# Side-chain swaps in a nanobody against Clostridium pyruvate kinase

A lone tryptophan near the C-terminus was the most distinctive residue of the site. The target was pyruvate kinase from Clostridium, and the sequence used may represent one domain of it. Every structure and binding outcome described here was computed, and none was measured.

Target sequence: MSEKYIIDRVEGTFAIVENEAGEMQEIPLKNIKGEFKEGDILVKVNEYFEIDVISTLKRKSQIKSDMEDMWRE

Starting nanobody: QVQLVESGGGLVQPGGSLRLSCAASGFTISDYNMTWVRQAPGKGPEWIATIASTGKTAYADSTKGRFTISRDNAKNTLYLQMTSLKPEDTALYYCARVEYDRGLGIILAYRGPGTQVTVSS

Computed backbone of the complex, before any changes:
Amino acid sequence: MSEKYIIDRVEGTFAIVENEAGEMQEIPLKNIKGEFKEGDILVKVNEYFEIDVISTLKRKSQIKSDMEDMWRE
Amino acid sequence: QVQLVESGGGLVQPGGSLRLSCAASGFTISDYNMTWVRQAPGKGPEWIATIASTGKTAYADSTKGRFTISRDNAKNTLYLQMTSLKPEDTALYYCARVEYDRGLGIILAYRGPGTQVTVSS
């Protein structure tokens, strides 16, 4: 149901994202709620996109250097 | 004074079970995404499971089907039920609160001292 998008980069007023089929598409930044970074995973919720925290965490956990960098005291 | 304290670890034989607890103070556990992470000797940290504030869960492939994350909101406590334990599950287990840092993205914060799980025969 919820398709996921990986943020590749930001160009102007758009985020360039990769969908599950590997296709690149544009999402206007105004349609994304909250803060985000390249590598985060978005899901569409009604008219807007937001970070899928669990999917993003799972993806980052598969890269050991990213996992080590996530700890904060 | 946010604090997390893990407990419930111990020595167990392969195939055994343990339930880990993570007592939270200074915040309401159901308002946040909460995570279990483990670290074995000589290895980097490994994500195990996350329970979102909504109750949705996700698991690492290495523990899928064997471990269950849950919480008791009345006790403000996070749990990790572990079954079918293997020697490779031997590690120090931590819980953490998931946060989003403006510059760093997703981070894991407020980990406690951890609780040791040793699976050996």

Numbering is sequential along each chain and follows no antibody scheme. In the starting model, that tryptophan, target Trp71, lay against binder Val37, Pro45, Tyr94, Ala96, Leu108 and Arg111. The binder's CDR2 loop met the target helix at Ile54 and Leu57, while CDR3 reached from the target's Glu35–Asp40 stretch to its C-terminal tail. Each trial applied swaps to the working design, the best nanobody so far, and was judged against it.

Trial 1. The swaps were Leu108→Phe and Ala109→Leu. Leu108 had rested on target Trp71 and formed backbone hydrogen bonds with Met70 and Arg72, while Ala109 had grazed Arg72. The pair was expected to reduce affinity and was discarded. No reliable binding geometry emerged, so contacts could not show which swap was responsible.

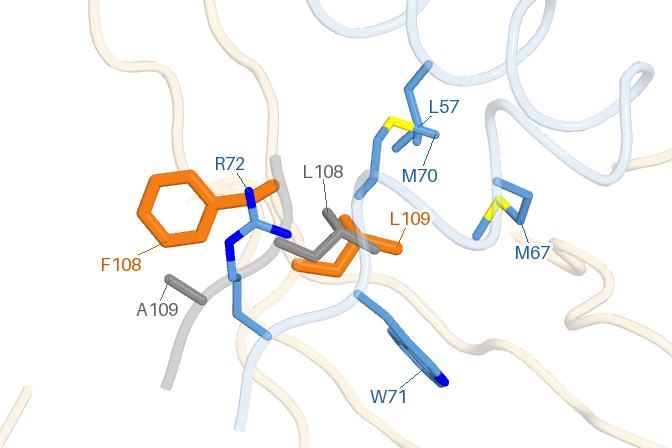
Leu108→Phe and Ala109→Leu near target Met70, Trp71 and Arg72, with old side chains gray, new ones orange and target residues blue. Dashes in these pictures mark polar contacts in a single prediction; the text follows the consensus of the predictions, so the two can differ.

Trial 2. Tyr100→Glu, Arg102→Phe, Ile107→Gly and Leu108→Asp were made together. Tyr100 had lain against target Glu35, Phe36 and Asp40, hydrogen-bonding to Asp40 and the Lys37 backbone. Arg102 had formed a salt bridge with target Glu35, and Ile107 and Leu108 had contacted the tail. Predicted to be severely damaging, the set was rejected. The variant could not be placed with confidence, perhaps because it brought carboxylates to both an acidic patch and a hydrophobic one.

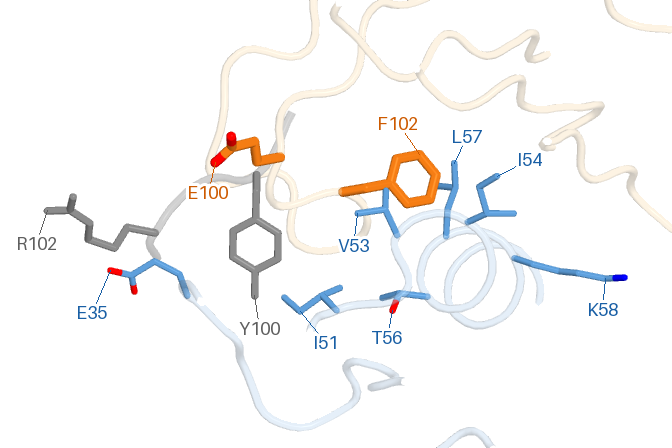
Tyr100→Glu and Arg102→Phe, overlaid on the earlier design's pose, with target Glu35, Ile51 and Leu57.

Trial 3. Gly103→Tyr was paired with Ile106→Leu. The Gly103 backbone had hydrogen-bonded to target Lys37, and Ile106 had sat against target Val53, Thr56, Leu57 and Met70. This variant was expected to enhance affinity and became the working design. Tyr103 only brushed Lys37, Leu106 exchanged Met70 for target Lys60, and binder Ala58 gained contact with target Ile54. Better seating along the helix may have outweighed the lost hydrogen bond.

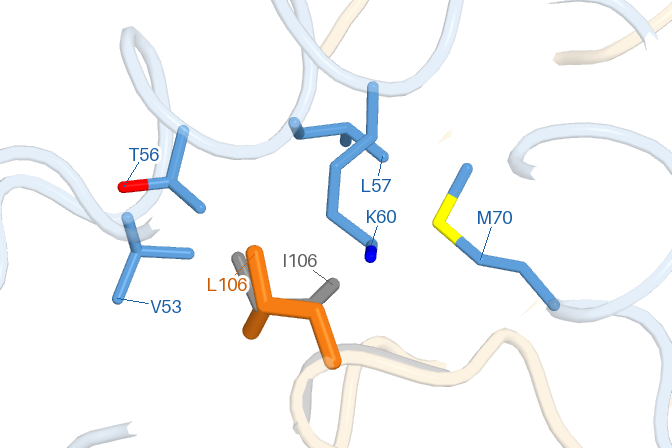
Ile106→Leu among target Val53, Thr56, Leu57, Lys60 and Met70.

Trial 4. Thr35→Val and Ala96→Gln altered residues that had lightly touched target Leu57 and Trp71, respectively. A large reduction in affinity was expected, and neither swap was kept. The model gave no dependable pose. Glutamine may have been too long and polar for the space beside Trp71, although the loss of the threonine hydroxyl could also have mattered.

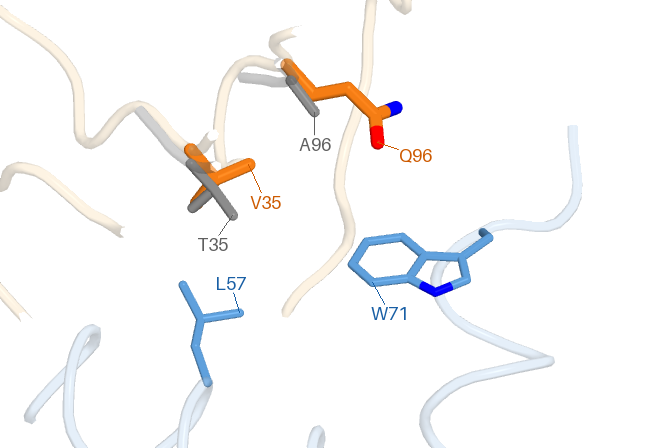
Ala96→Gln and Thr35→Val with target Leu57 and Trp71.

Trial 5. Tyr59→Trp accompanied Tyr100→Glu. Tyr59 had only skimmed target Lys58, whereas Tyr100 had both packed and hydrogen-bonded along the target's Glu35–Asp40 stretch. The combination was predicted to be highly damaging and was dropped. Its placement was uncertain, but trading an aromatic ring for a negative charge near target Glu35 and Asp40 was a plausible cause.

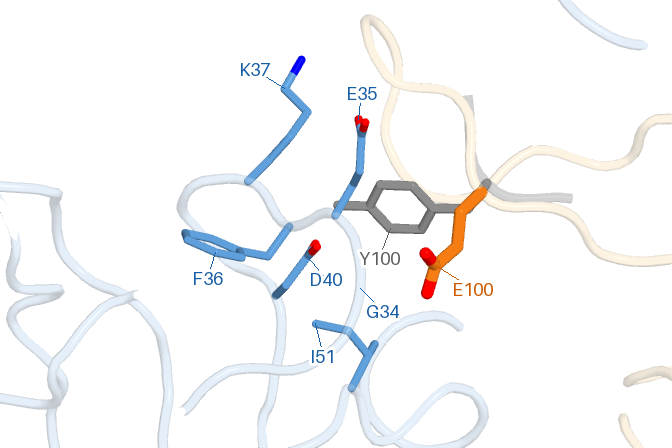
Tyr100→Glu beside target Glu35, Phe36, Lys37 and Asp40.

Trial 6. This trial combined Ala52→Leu, Tyr100→Leu, Leu104→Arg and Ile106's successor swap, Leu106→Phe. Ala52 had made glancing contact with target Ile54, as had Leu104 with target Lys37 and Arg72. Tyr100 had held the acidic patch, and Leu106 the helix. Affinity was expected to fall sharply, so the working design stood. No trustworthy complex resulted; the missing tyrosine hydroxyl and crowding at the helix were both possible explanations.

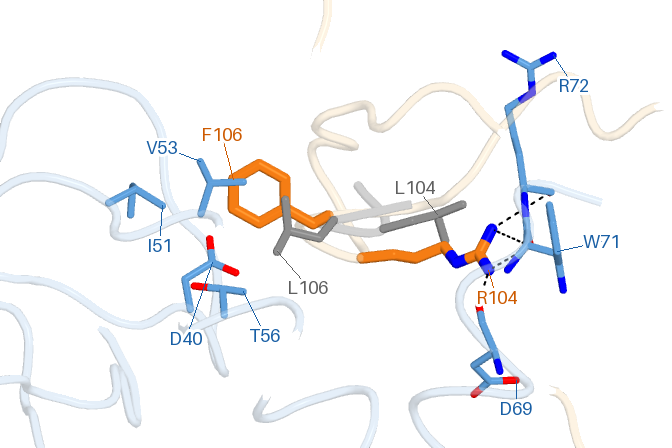
Leu106→Phe and Leu104→Arg with target Val53, Thr56, Asp69 and Arg72.

Trial 7. Arg102→Lys was tried with Leu104→Arg. Arg102 had been salt-bridged to target Glu35, and Leu104 had scarcely reached target Lys37 and Arg72. The swaps were predicted to be advantageous and were carried forward. Lys102 still touched Glu35 without the salt bridge, while Arg104 hydrogen-bonded to the backbone of target Asp69, Trp71 and Arg72. Target Arg72 also gained a salt bridge with binder Glu99, packing with Ala109 and a hydrogen bond with Tyr110. This network around the tail probably compensated for some lost framework packing.

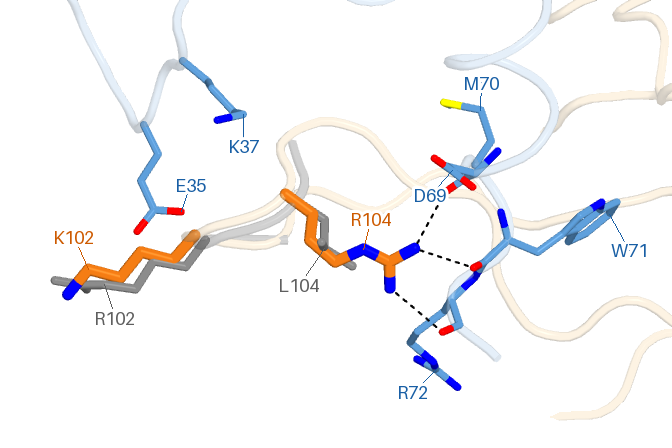
Leu104→Arg and Arg102→Lys with target Glu35, Asp69, Trp71 and Arg72.

Trial 8. The swaps were Tyr100→Leu, Lys102→Arg, Tyr103→Gly and Leu106→Phe. The first three positions had faced the target's Glu35–Asp40 stretch, and Leu106 had leaned on target Val53, Thr56 and Leu57. The set was expected to reduce affinity greatly and was abandoned. It yielded no clear pose. Because two swaps merely restored starting residues, suspicion fell on Leu100 and Phe106, both shared with trial 6.

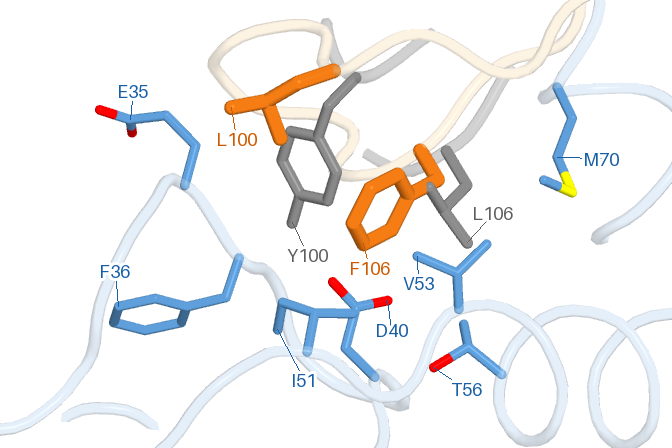
Leu106→Phe and Tyr100→Leu near target Phe36, Asp40, Val53 and Thr56.

Trial 9. Tyr100→Lys, Arg104→Glu, Ala109→Tyr and Tyr110→Glu were introduced together. Tyr100 had engaged the acidic patch, Arg104 the tail backbone, and Ala109 and Tyr110 target Arg72. This variant was predicted to be strongly damaging and was set aside. Its docking was unreliable, possibly because contacts at both ends of the site were disturbed; glutamate, unlike arginine, cannot normally donate side-chain hydrogen bonds to backbone carbonyls.

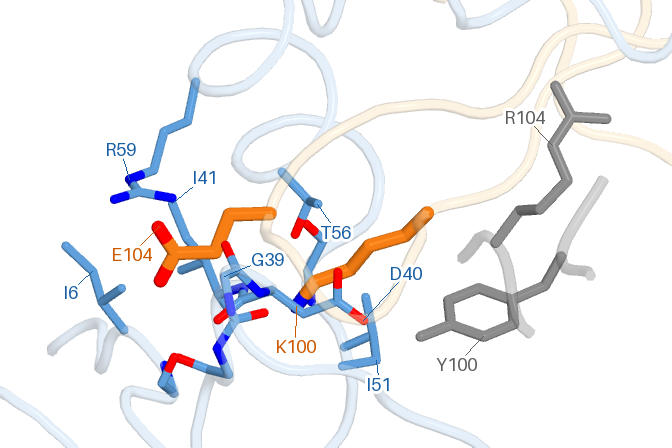
Arg104→Glu and Tyr100→Lys, superimposed on the earlier design's pose, with target Asp40, Ile51 and Thr56.

Trial 10. Ala52→Val and Ser53→Lys were combined with Leu106→Ile and Leu108→Phe. Ala52 had touched target Ile54, Ser53 had lacked a stable partner, Leu106 had lain on the helix, and Leu108 had met target Met70 and Trp71. Enhanced affinity was expected, and all four entered the working design. Val52 stayed on Ile54, Lys53 remained unengaged, Ile106 added Met70, and Phe108 reached target Leu57 while keeping its backbone bonds. Fuller hydrophobic packing may have offset losses elsewhere, including a salt bridge from binder Asp61 to target Lys58. In hindsight, Ala109→Leu became the likelier culprit in trial 1, although the surrounding sequence differed.

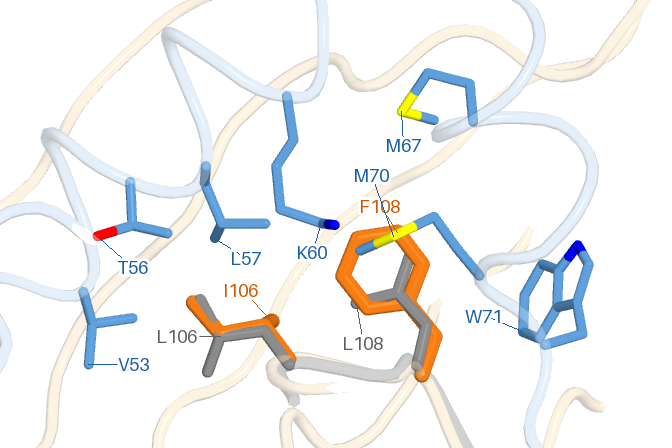
Leu108→Phe and Leu106→Ile among target Val53, Leu57, Met70 and Trp71.

Trial 11. Asp101→Ile was paired with Ile106→Leu. Asp101 had been at the edge of target Glu35, and Ile106 had contacted target Val53, Thr56, Leu57 and Met70. Predicted to be advantageous, the pair was retained. Ile101 made no lasting contact and Leu106 kept only Thr56 and Leu57, but binder Val98 regained target Leu57, Phe108 reached target Met67, and the Arg104 backbone bonded to target Lys37. Removing a negative charge near Glu35 may have helped, though neither swap was tested alone.

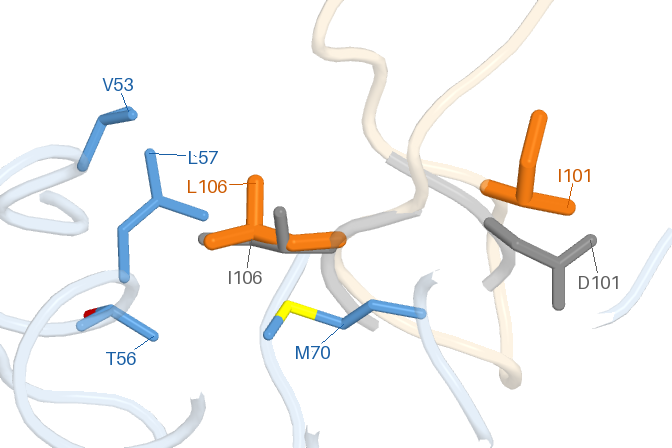
Ile106→Leu and Asp101→Ile with target Val53, Thr56, Leu57 and Met70.

Trial 12. This trial brought Thr57→Phe, Tyr100→Lys, Tyr103→Trp and Ile107→Met. Tyr100 had been bonded into the acidic patch, whereas the other three had only grazed target Ile54, Lys37 and Met70, respectively. A steep drop in affinity was expected, leaving the working design unchanged. No convincing pose was found. Loss of the tyrosine was the likeliest cause, suggesting that a complementary charge could not replace its ring and hydroxyl.

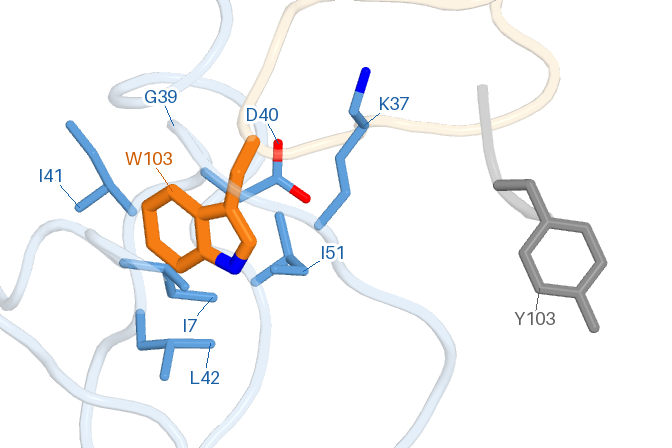
Tyr103→Trp, laid onto the earlier design's pose, with target Lys37, Asp40 and Ile51.

Trial 13. Val98→Thr and Leu106→Asn changed residues that had both pressed against target Leu57, with Leu106 also touching target Thr56. The pair was predicted to be very damaging and was not adopted. The binder's position was left unresolved. Both swaps roughly preserved size while adding polarity, which probably suited this hydrophobic helix face poorly.

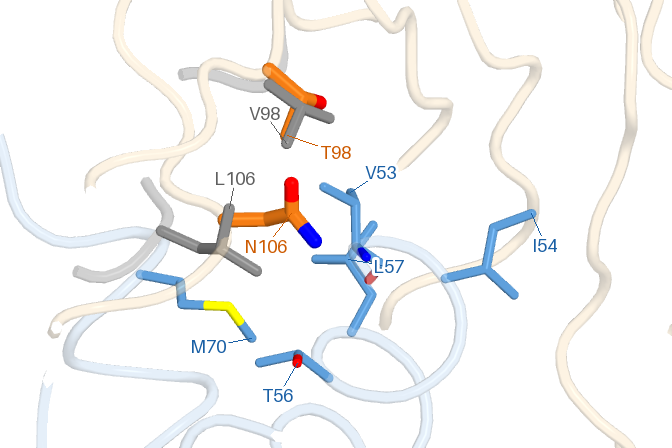
Leu106→Asn and Val98→Thr, overlaid on the earlier design's pose, with target Val53, Thr56 and Leu57.

Trial 14. Tyr103→Trp came with Arg104→Tyr. Tyr103 had brushed target Lys37, while Arg104 had bonded to Lys37 through its own backbone and also to the backbone of target Asp69 and Arg72. The swaps were expected to reduce affinity substantially and were discarded. Trp103 remained peripheral, and Tyr104 kept the Lys37 and Asp69 bonds but lost the one to Arg72. That loss, along with removal of a positive charge near the acidic tail, may have contributed.

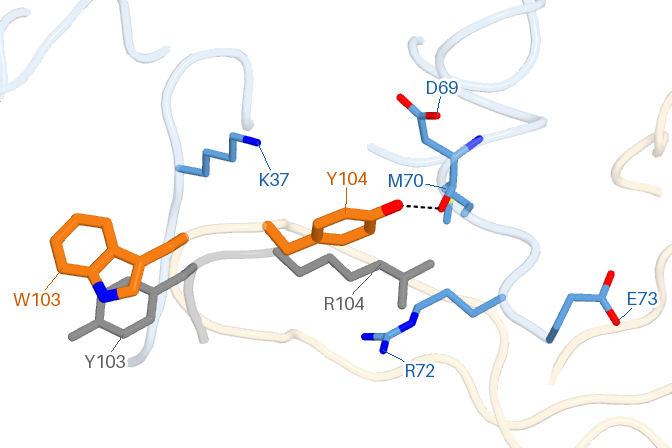
Arg104→Tyr and Tyr103→Trp near target Lys37, Asp69, Arg72 and Glu73.

Trial 15. The swaps were Lys56→Ala and Phe108→Tyr. Lys56 had rested on target Ile54, and Phe108 had nestled among target Leu57, Met67, Met70 and Trp71. Together they were predicted to be severely damaging, and neither was kept. Ala56 hardly reached Ile54, and Tyr108 lost Leu57 despite adding a backbone bond to target Arg72. Thinner helix coverage and a hydroxyl in nonpolar surroundings were plausible costs.

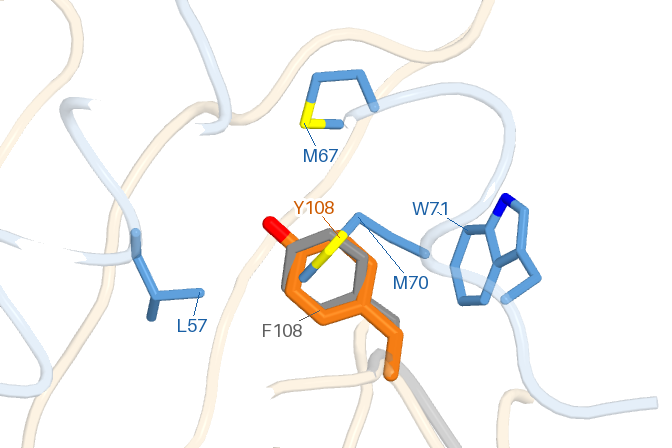
Phe108→Tyr among target Leu57, Met67, Met70 and Trp71.

Trial 16. Tyr100→Ile was combined with Lys102→His. Both old residues had touched target Glu35, and Tyr100 had also engaged target Phe36, Lys37 and Asp40. Affinity was expected to be much reduced, and the variant was rejected. Ile100 contacted target Glu35 and Ile51 but made no hydrogen bonds, while binder Val98 and Arg104 lost target Leu57 and Lys37, respectively. A new hydrogen bond from His102 to Glu35 apparently could not compensate.

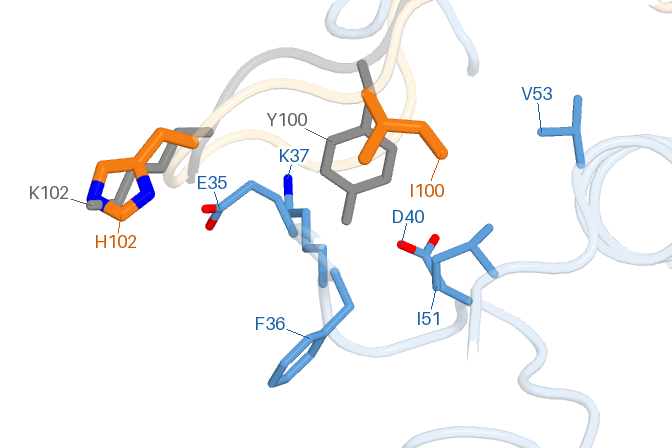
Tyr100→Ile and Lys102→His beside target Glu35, Phe36, Lys37, Asp40 and Ile51.

The best design overall came from trial 11, and its predicted affinity was far better than that of the start. Its net swaps were Ala52→Val, Ser53→Lys, Asp101→Ile, Arg102→Lys, Gly103→Tyr, Leu104→Arg, Ile106→Leu and Leu108→Phe.

Final nanobody: QVQLVESGGGLVQPGGSLRLSCAASGFTISDYNMTWVRQAPGKGPEWIATIVKTGKTAYADSTKGRFTISRDNAKNTLYLQMTSLKPEDTALYYCARVEYIKYRGLIFAYRGPGTQVTVSS

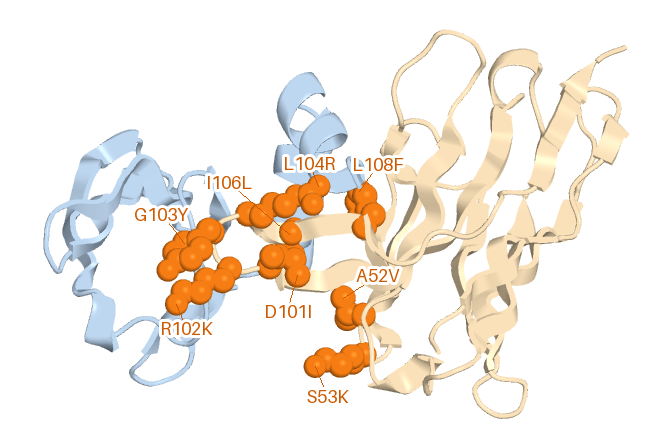
The whole final complex, with the target pale blue, the binder pale orange and side chains that differ from the start as orange spheres.

The predictions favored a hydrophobic center flanked by hydrogen bonds. At the center, binder Phe108 spanned target Leu57, Met67, Met70 and Trp71, while Val98 and leucine or isoleucine at position 106 covered target Leu57. Binder Val52, Lys56 and Ala58 covered target Ile54. The framework residues Val37, Pro45, Trp47, Tyr94 and Arg111 lined the region around target Met67 and Trp71, but were never varied.

On one flank, the models favored tyrosine at binder position 100, offering a ring for target Phe36 and a hydrogen bond to Asp40. Every variant with glutamate, lysine, leucine or isoleucine there was predicted to be far worse, although each carried other swaps. On the other flank, they favored arginine at position 104, bonding to the backbone of the target's tail.

Since all swaps came in combination, the cautions remained inferences. The predictions argued against replacing binder Tyr100 or Arg104, adding acidic residues to CDR3, placing polar side chains at positions 96, 98, 106 or 108, and enlarging position 106 to phenylalanine.